User: The target is a DUF3194 domain-containing protein from Methanobacteriales: MKNKLKNLTQEDLNQISDFISSSAQNFISQKVSQKEINDLDIKVELSYDEKLEVDITIDLSLDDLSSASPDIVDEAIEHSFEVLEPFLDLNFRT

The starting nanobody, numbered sequentially along its chain, is: QVQLQESGGGLVQPGGSLRLSCAASGSVSGIYAMGWYRQDPGKGRELVALIDSQGNAEYAGSVKGRFTISRDNAKNTVYLEMSSLKPEDTAVYYCNARAYRLFDVRAQFWGQGTQVTVSS

A model of the two together, with the target as the first chain:
């Protein structure tokens, strides 16, 4: 059984947001070379009211010759949630 | 991953009807609500309708009585039946799914959007 999240400050939310954005970017970079990426925009919106609400939006534009999977964006979002769990457990629970 | 596949948008005359569908696939366990938002150019997204796994629905005041949301839990699919459509209903409609990822972390997932145009 996990302890509850502590009362998160705005600084905590910024740290969590940066962690999520970096995790998604790293996942994509491991799967797709920089040459293939025309544009990558990762937006993370967080709010906290007893529960942490997480909204991750990724706009990825790939070069026409890229063979990368069309599922990469959804996979990056899922990966970000997978690594978020231990990050919260270590740093942000009471 | 949660993927949302939208369909059913298009061009319709004022007073007409349209049915939107959105199917969720991938990591669908933990989805506790699905619904629709819409967005006018240059404005933020606004809630249109939301339905939970038990069939309880909420509607924006501007669509209440004209739109009906329903859900097929077996297919993880939500439907928006739109009737008495007005030019002000013209927008991009986004499917939204809300899921628990932890007991105290909730996530939102979005579709790519489908255009609904009500011609005057």
């Amino acid at each position: 059984m996990k302890n509850k999240l502590k009362n998160l400050t705005q600084e905590d939310l910024n740290q969590i947001s940066d962690f999520i954005s970096s995790s998604a970017q790293n996942f994509i970079s491991q799967k797709v070379s920089q040459k293939e990426i025309n544009d990558l925009d990762i937006k993370v919106e967080l709010s906290y009211d007893e529960k942490l609400e997480v909204d991750i939006t990724i706009d990825l534009s790939l070069d026409d010759l890229s063979s990368a999977s069309p599922d990469i964006v959804d996979e990056a979002i899922e990966h970000s949630f997978e690594v978020l769990e231990p990050f919260l457990d270590l740093n942000f629970r009471t | 991953q949660v993927q949302l596949q939208e369909s059913g948008g298009g061009l319709v005359q004022p007073g007409g009807s349209l049915r939107l569908s959105c199917a969720a696939s991938g990591s669908v366990s933990g989805i506790y609500a699905m619904g629709w938002y819409r967005q006018d150019p240059g404005k933020g997204r606004e809630l249109v309708a939301l339905i939970d796994s038990q069939g309880n629905a909420e509607y924006a005041g501007s669509v209440k009585g004209r739109f009906t949301i329903s859900r097929d839990n077996a297919k993880n699919t939500v439907y928006l039946e739109m009737s008495s459509l007005k030019p002000e209903d013209t927008a991009v409609y986004y499917c939204n799914a809300r899921a628990y990822r932890l007991f105290d972390v909730r996530a939102q997932f979005w579709g790519q959007g489908t255009q609904v145009t009500v011609s005057s």

Expert: Every structure and binding outcome here comes from a prediction model, not from measurement.

User: What happens in the first round, with V105H+A107K in the binder's CDR3?

Expert: The pair is expected to hurt badly. Originally, Val105 rests against the target's Leu52 and Ala107 against its Phe81. The variant cannot be placed reliably, so its contacts are unknown. Larger polar side chains plausibly suit this hydrophobic patch poorly. The starting design remains the template, the best so far.

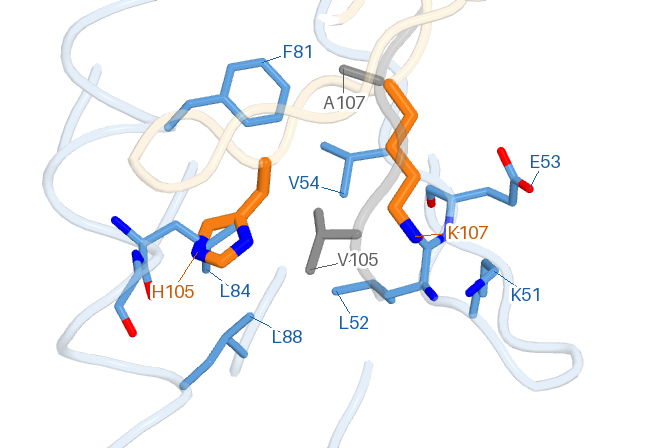
V105H+A107K is overlaid on the earlier pose, with old side chains gray, new ones orange, and target residues including Leu52 and Phe81 blue. Dashes in these pictures mark polar contacts in a single prediction; some don't hold up in repeat predictions, and the text doesn't count them.

User: What about S29D+Q108Y?

Expert: This is expected to help, and both mutations enter the template. Position 29, in CDR1, has no lasting target contact either way. In CDR3, Tyr108 keeps glutamine's backbone hydrogen bond to the target's Val54 and adds packing on Asp55, while several neighboring contacts shift. The ring may cover that target strand better, though its effect is not isolated.

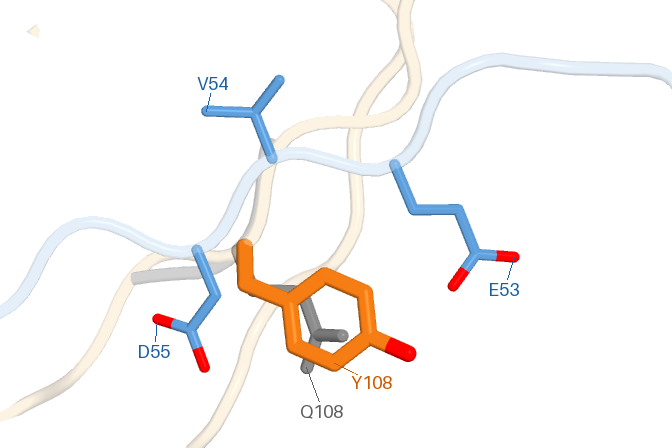
Q108Y is shown beside target Glu53, Val54 and Asp55.

User: How does S53N+F103D compare?

Expert: Little change is expected, so the template stays. Binder position 53, in CDR2, makes no consistent contact as serine or asparagine. In CDR3, Asp103 gives up phenylalanine's packing on target Lys2 and gains a hydrogen bond from its backbone to Lys51, perhaps an even trade.

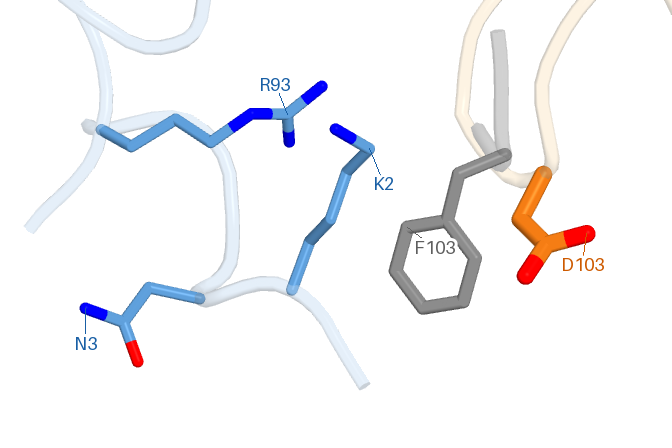
F103D appears with target Lys2, Asn3 and Arg93.

User: And F103G+Y108R?

Expert: These are expected to hurt and are not kept. Gly103 loses the contact with target Lys2. Arg108 retains the Val54 and Asp55 contacts and forms a salt bridge to target Glu53, but the binder's Arg106 loses its own bridge there. The arginines may compete, or glycine may loosen the loop.

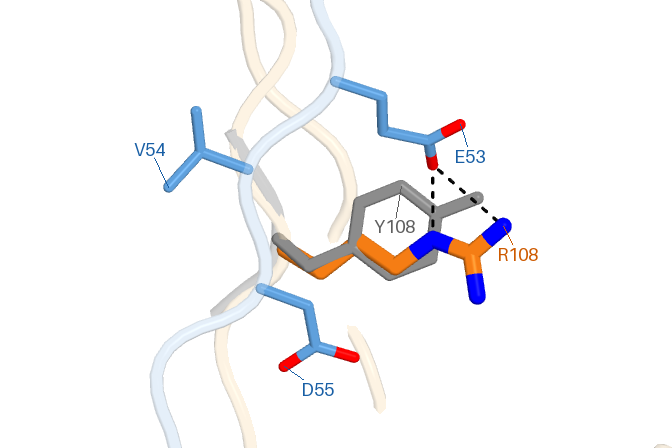
Y108R is drawn with target Glu53, Val54 and Asp55.

User: What does F103W+F109I do?

Expert: It is expected to make little difference, leaving the template unchanged. Trp103 exchanges packing on target Lys2 for a backbone hydrogen bond to Lys51. At the end of CDR3, Ile109 loses phenylalanine's contact with target Phe81. The binder's Arg101 may compensate, since it now reaches Phe81 and pairs with Glu78.

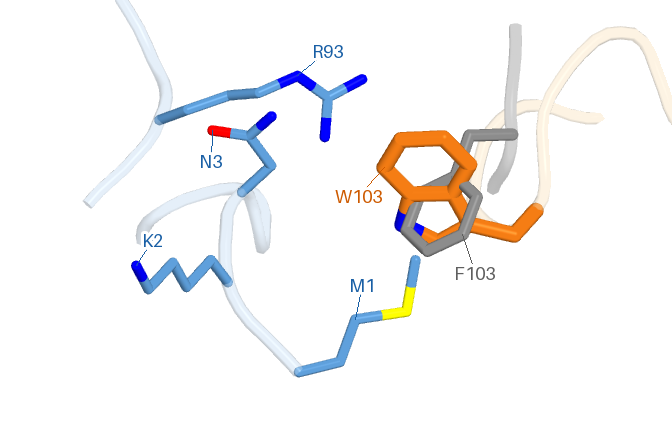
F103W is shown near target Lys2, Asn3 and Arg93.

User: How about L102S+R106L?

Expert: Together they are expected to help. Leu102 lay against the target helix at Phe81, Leu84 and Glu85, whereas Ser102 hydrogen-bonds to Glu85, plausibly a better match for that acid. Leu106 loses arginine's salt bridge to target Glu53 but keeps the packing on Lys51 and Glu53 and the backbone bonds to Leu52 and Val54. The bridge therefore seems dispensable. Both mutations join the template.

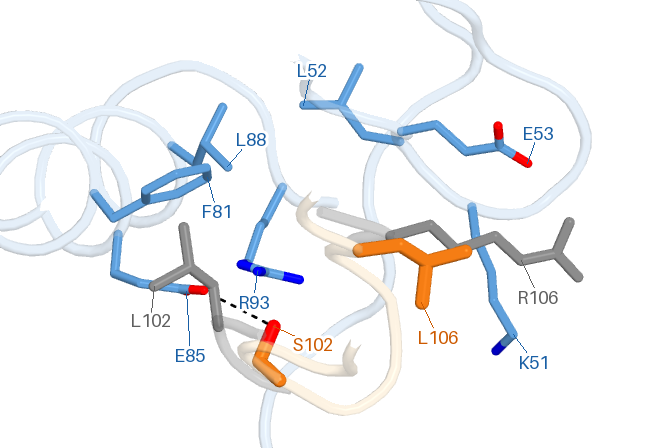
L102S+R106L appears with target residues including Lys51, Glu53 and Glu85.

User: What comes of S102Y+A107V?

Expert: Predicted binding stays about level, and the template holds. Tyr102 keeps the hydrogen bond to target Glu85, adds one to Lys2 and packs on both. Val107 touches target Phe81 as alanine did. The added contacts bring no clear gain, for reasons they do not reveal.

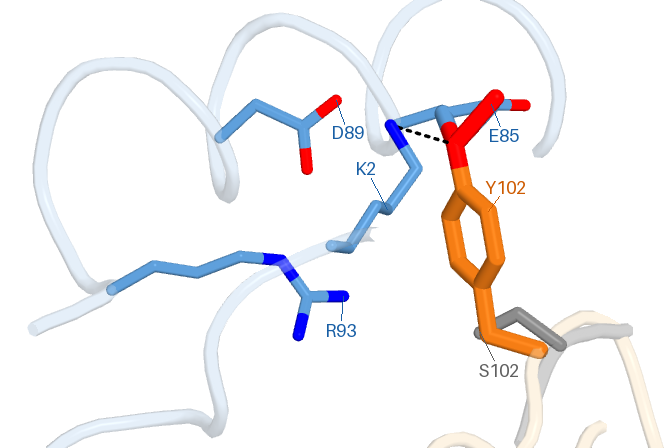
S102Y is drawn among target Lys2, Glu85, Asp89 and Arg93.

User: And Y100E+D104H, also in CDR3?

Expert: This is expected to be roughly neutral, and neither mutation is kept. Glu100 loses tyrosine's packing on target Lys51. His104 gives up aspartate's contacts with target Leu5 and its salt bridge to Arg93, but keeps the backbone bond to Leu52 and packs on Lys51. New hydrogen bonds to Arg93 from binder residues 102 and 103 may offset the losses.

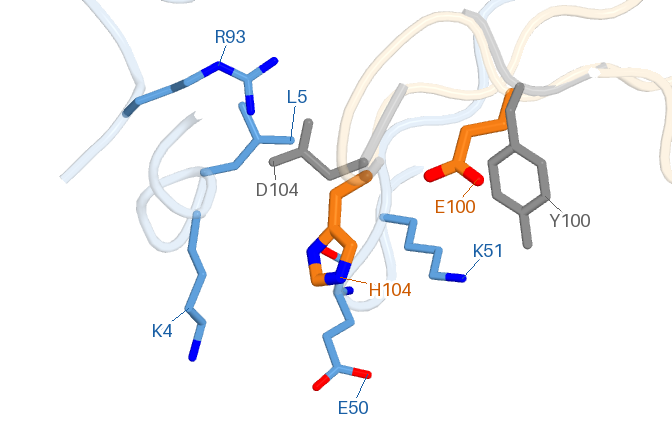
Y100E+D104H is shown with target residues including Leu5, Lys51 and Arg93.

User: What is the prediction for Y100P+Y108L?

Expert: The pair is expected to hurt, so the template stands. Pro100 loses the contact with target Lys51. Leu108 still lies along the target strand and bonds to Val54, but cannot make the hydrogen bond to Glu53 that Tyr108 has in this template. That loss or proline's rigidity could be responsible.

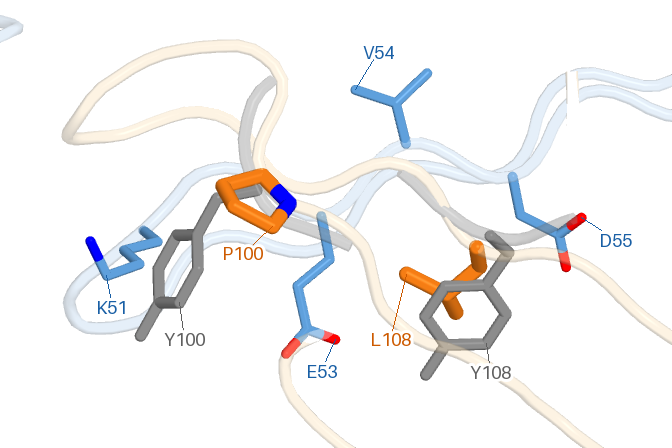
Y100P+Y108L appears beside target Lys51, Glu53, Val54 and Asp55.

User: How does R101P+S102N fare?

Expert: It is expected to hurt a great deal and is dropped. Arg101 had a salt bridge to target Glu78 and leaned on Phe81, while proline only grazes Phe81. Asn102 makes scant contact with target Glu85, where serine had a hydrogen bond. Proline may bend the loop away from the helix, though either mutation could contribute.

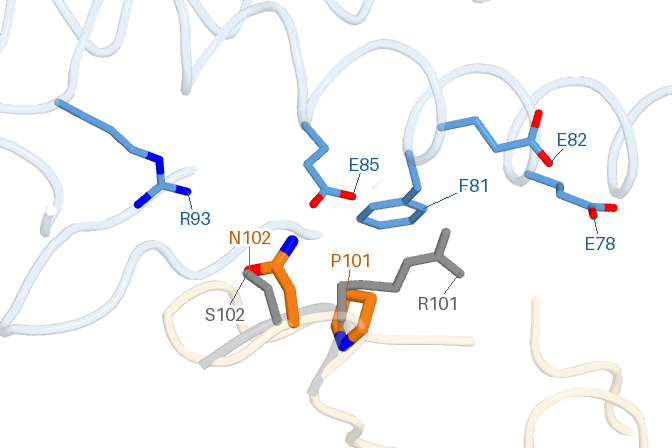
R101P+S102N is drawn with target residues including Glu78, Phe81 and Glu85.

User: What about F103Y+D104V?

Expert: This round is expected to hurt, and the template is retained. Position 103 moves its packing from target Lys2 and Lys4 to Asn3. Val104 touches target Lys4, Leu5 and Arg93 and keeps the Leu52 backbone bond. However, it loses aspartate's hydrogen bond to Leu5 and salt bridge to Arg93, which nonpolar packing may not replace.

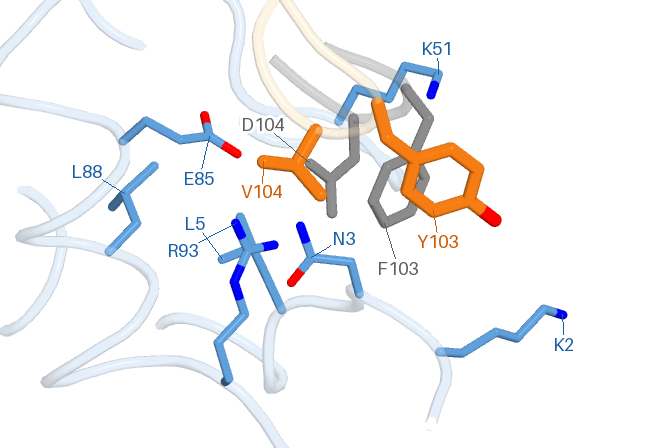
F103Y+D104V is shown near target residues including Asn3, Leu5 and Arg93.

User: And D104W+A107F?

Expert: These mutations are expected to hurt as well, and are set aside. Trp104 lies against target Lys4 and Leu5 without aspartate's polar side-chain links. Phe107 reaches beyond target Phe81 to Val54 and Leu84, yet the binder's Phe103 and Leu106 both lose contact with Lys51. The extra bulk may displace the loop.

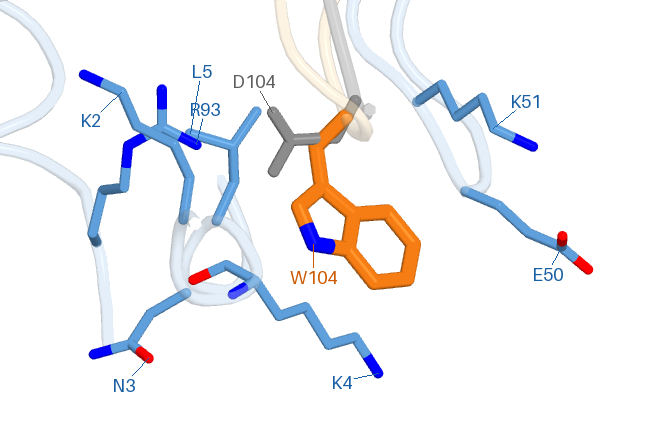
D104W appears among target residues including Lys4, Leu5 and Arg93.

User: What happens with F103I+L106Y?

Expert: The combination is expected to hurt, so it is not adopted. Ile103 keeps its backbone bond to target Lys51 but loses the packing on Lys2 and Lys4. Tyr106 has the same partners as leucine, while the binder's Tyr100 comes off Lys51. Crowding near that lysine is one possible cause.

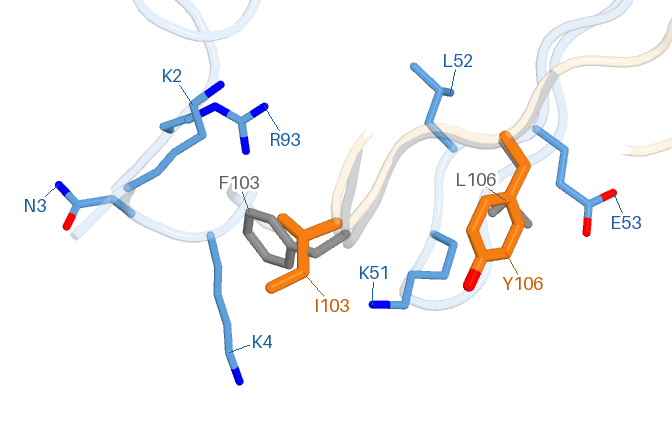
F103I+L106Y is drawn with target residues including Lys2, Lys4, Lys51 and Glu53.

User: How about R101S+L106P?

Expert: That is expected to hurt severely, and the template stays. No dependable binding arrangement emerges. In the template, Arg101 contacts target Glu78 and Phe81, and Leu106 pairs its backbone with Leu52 and Val54. Proline lacks a backbone amide hydrogen, so it probably disrupts this pairing, although Ser101 may share the blame.

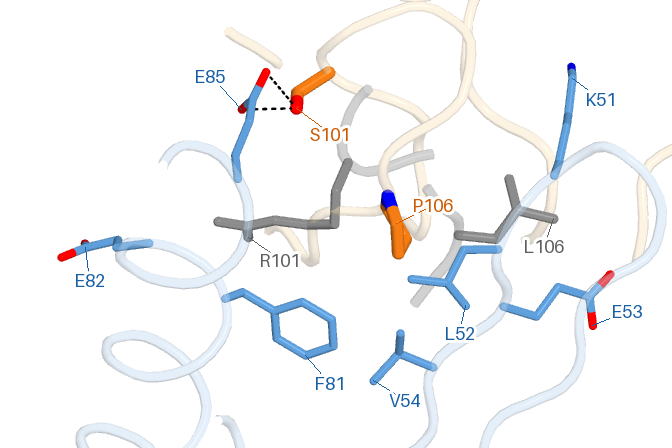
R101S+L106P is shown with target residues including Leu52, Val54 and Phe81.

User: What does F103D+Y108H give?

Expert: It is expected neither to help nor to hurt much, and is not carried forward. Asp103 loses the packing on target Lys2 and Lys4 but retains the backbone bond to Lys51. His108 preserves tyrosine's contacts with target Glu53, Val54 and Asp55 and adds packing on Glu53, so it looks like a comparable substitute.

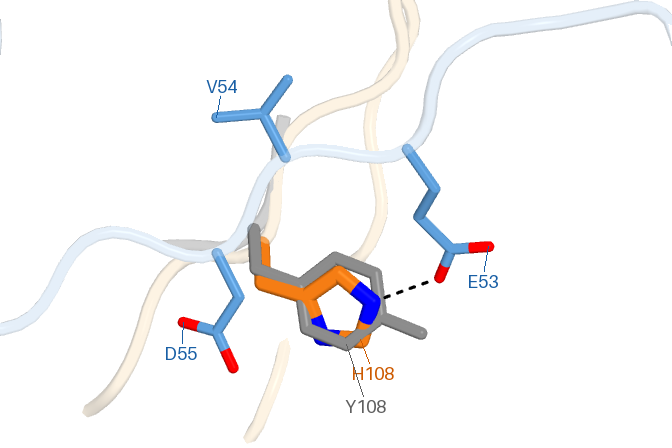
Y108H appears beside target Glu53, Val54 and Asp55.

User: And R101L+Y108H?

Expert: This pair is expected to help and becomes part of the template. Leu101 gives up the salt bridge to target Glu78 but stays on Phe81, and His108 behaves as in the previous round. The binder's Ser102, Val105 and Phe109 gain contacts with target Arg93, Leu88 and Phe81, respectively. Leucine may seat the loop better on the hydrophobic helix face, but neither mutation is tested alone.

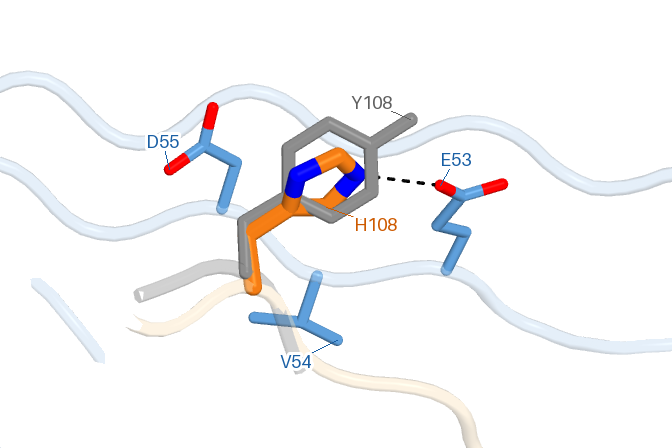
Y108H is drawn against target Glu53, Val54 and Asp55.

User: What about L106R+H108R?

Expert: No real change is expected, so the template remains. Both arginines preserve the backbone pairing. Arg108 replaces histidine's hydrogen bond to target Glu53 with a salt bridge, but Arg106 lacks leucine's packing there, and the binder's framework Trp110 stops packing on Asp55. These changes may cancel out.

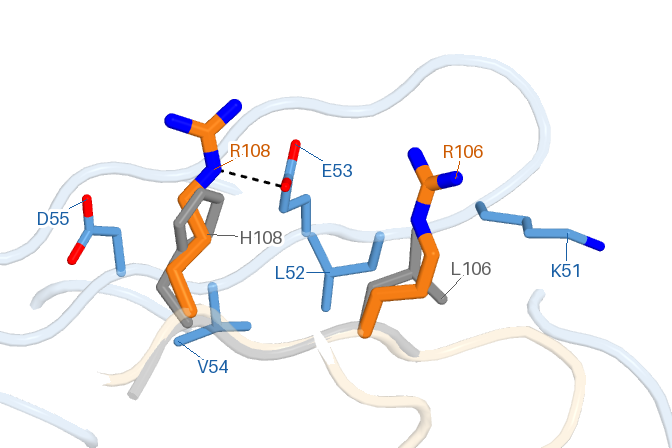
L106R+H108R is shown along target Lys51 through Asp55.

User: How does L106V+A107S turn out?

Expert: It is expected to hurt, and neither mutation is retained. Val106 keeps the backbone bonds and the contact with target Glu53 but no longer reaches Lys51. Ser107 still touches target Phe81. Valine may be too short, or serine's hydroxyl may be unwelcome beside the aromatic ring.

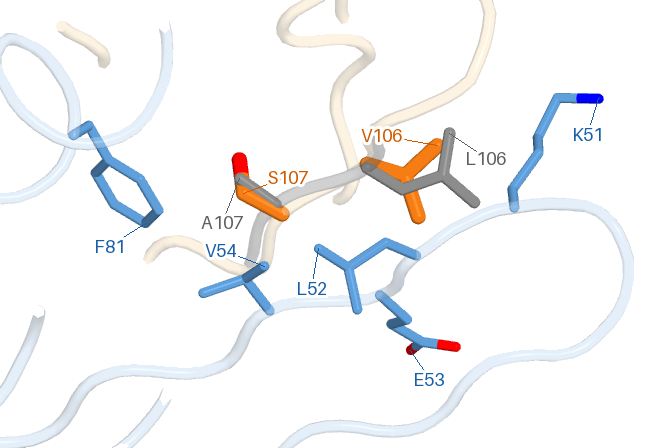
L106V+A107S appears with target residues including Lys51, Glu53 and Phe81.

User: And F103E+D104I?

Expert: These are expected to hurt, leaving the template as it is. Glu103 loses the packing on target Lys2 and Lys4. Ile104 touches target Leu5, Glu85, Leu88 and Arg93 but forfeits aspartate's Leu5 hydrogen bond and Arg93 salt bridge. The binder's Ser102 and Val105 also lose their links to Arg93 and Leu88. Again, packing seems a poor replacement for polar bonds here.

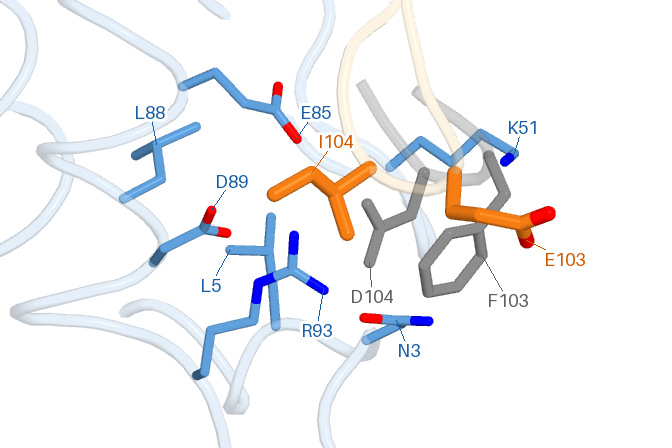
F103E+D104I is drawn among target residues including Leu5, Leu88 and Arg93.

User: Which design is best overall?

Expert: The template carrying S29D+R101L+L102S+R106L+Q108H is predicted to bind far better than the start, with a confidently modelled interface: QVQLQESGGGLVQPGGSLRLSCAASGSVDGIYAMGWYRQDPGKGRELVALIDSQGNAEYAGSVKGRFTISRDNAKNTVYLEMSSLKPEDTAVYYCNARAYLSFDVLAHFWGQGTQVTVSS

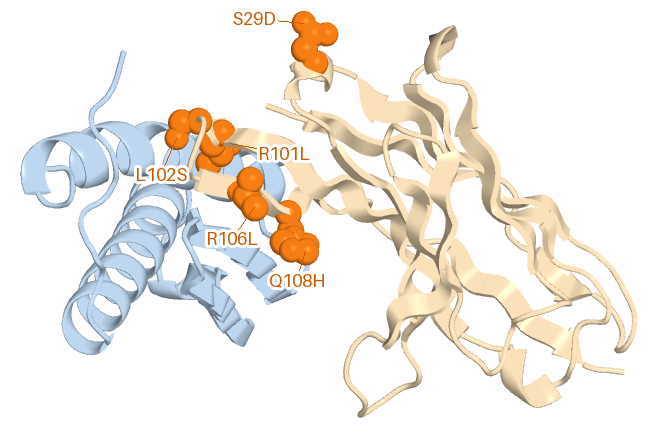
The final complex shows the target in pale blue and the binder in pale orange, with side chains that differ from the start as orange spheres.

User: What does this target want from a binder?

Expert: The predictions favor a CDR3 whose backbone, at positions 104, 106 and 108, pairs with the target strand at Leu52 and Val54. Because the mutations come in pairs, the side-chain preferences are inferences. Along that strand, leucine or arginine at binder position 106 reaches target Lys51, and histidine or tyrosine at 108 offers a hydrogen bond to Glu53 and packing on Asp55.

Against the target helix, they favor hydrophobic binder residues: Leu101, a small Ala107 and Phe109 on Phe81, and Val105 on Leu88. Near target Arg93, polar Ser102 and Asp104 fit well, although tyrosine at 102 and histidine at 104 appear tolerated. Binder position 103 accepts residues as different as aspartate and tryptophan.

The predictions argue against proline at binder positions 100, 101 or 106, hydrophobic replacements for Asp104, and large polar residues at 105 and 107 together.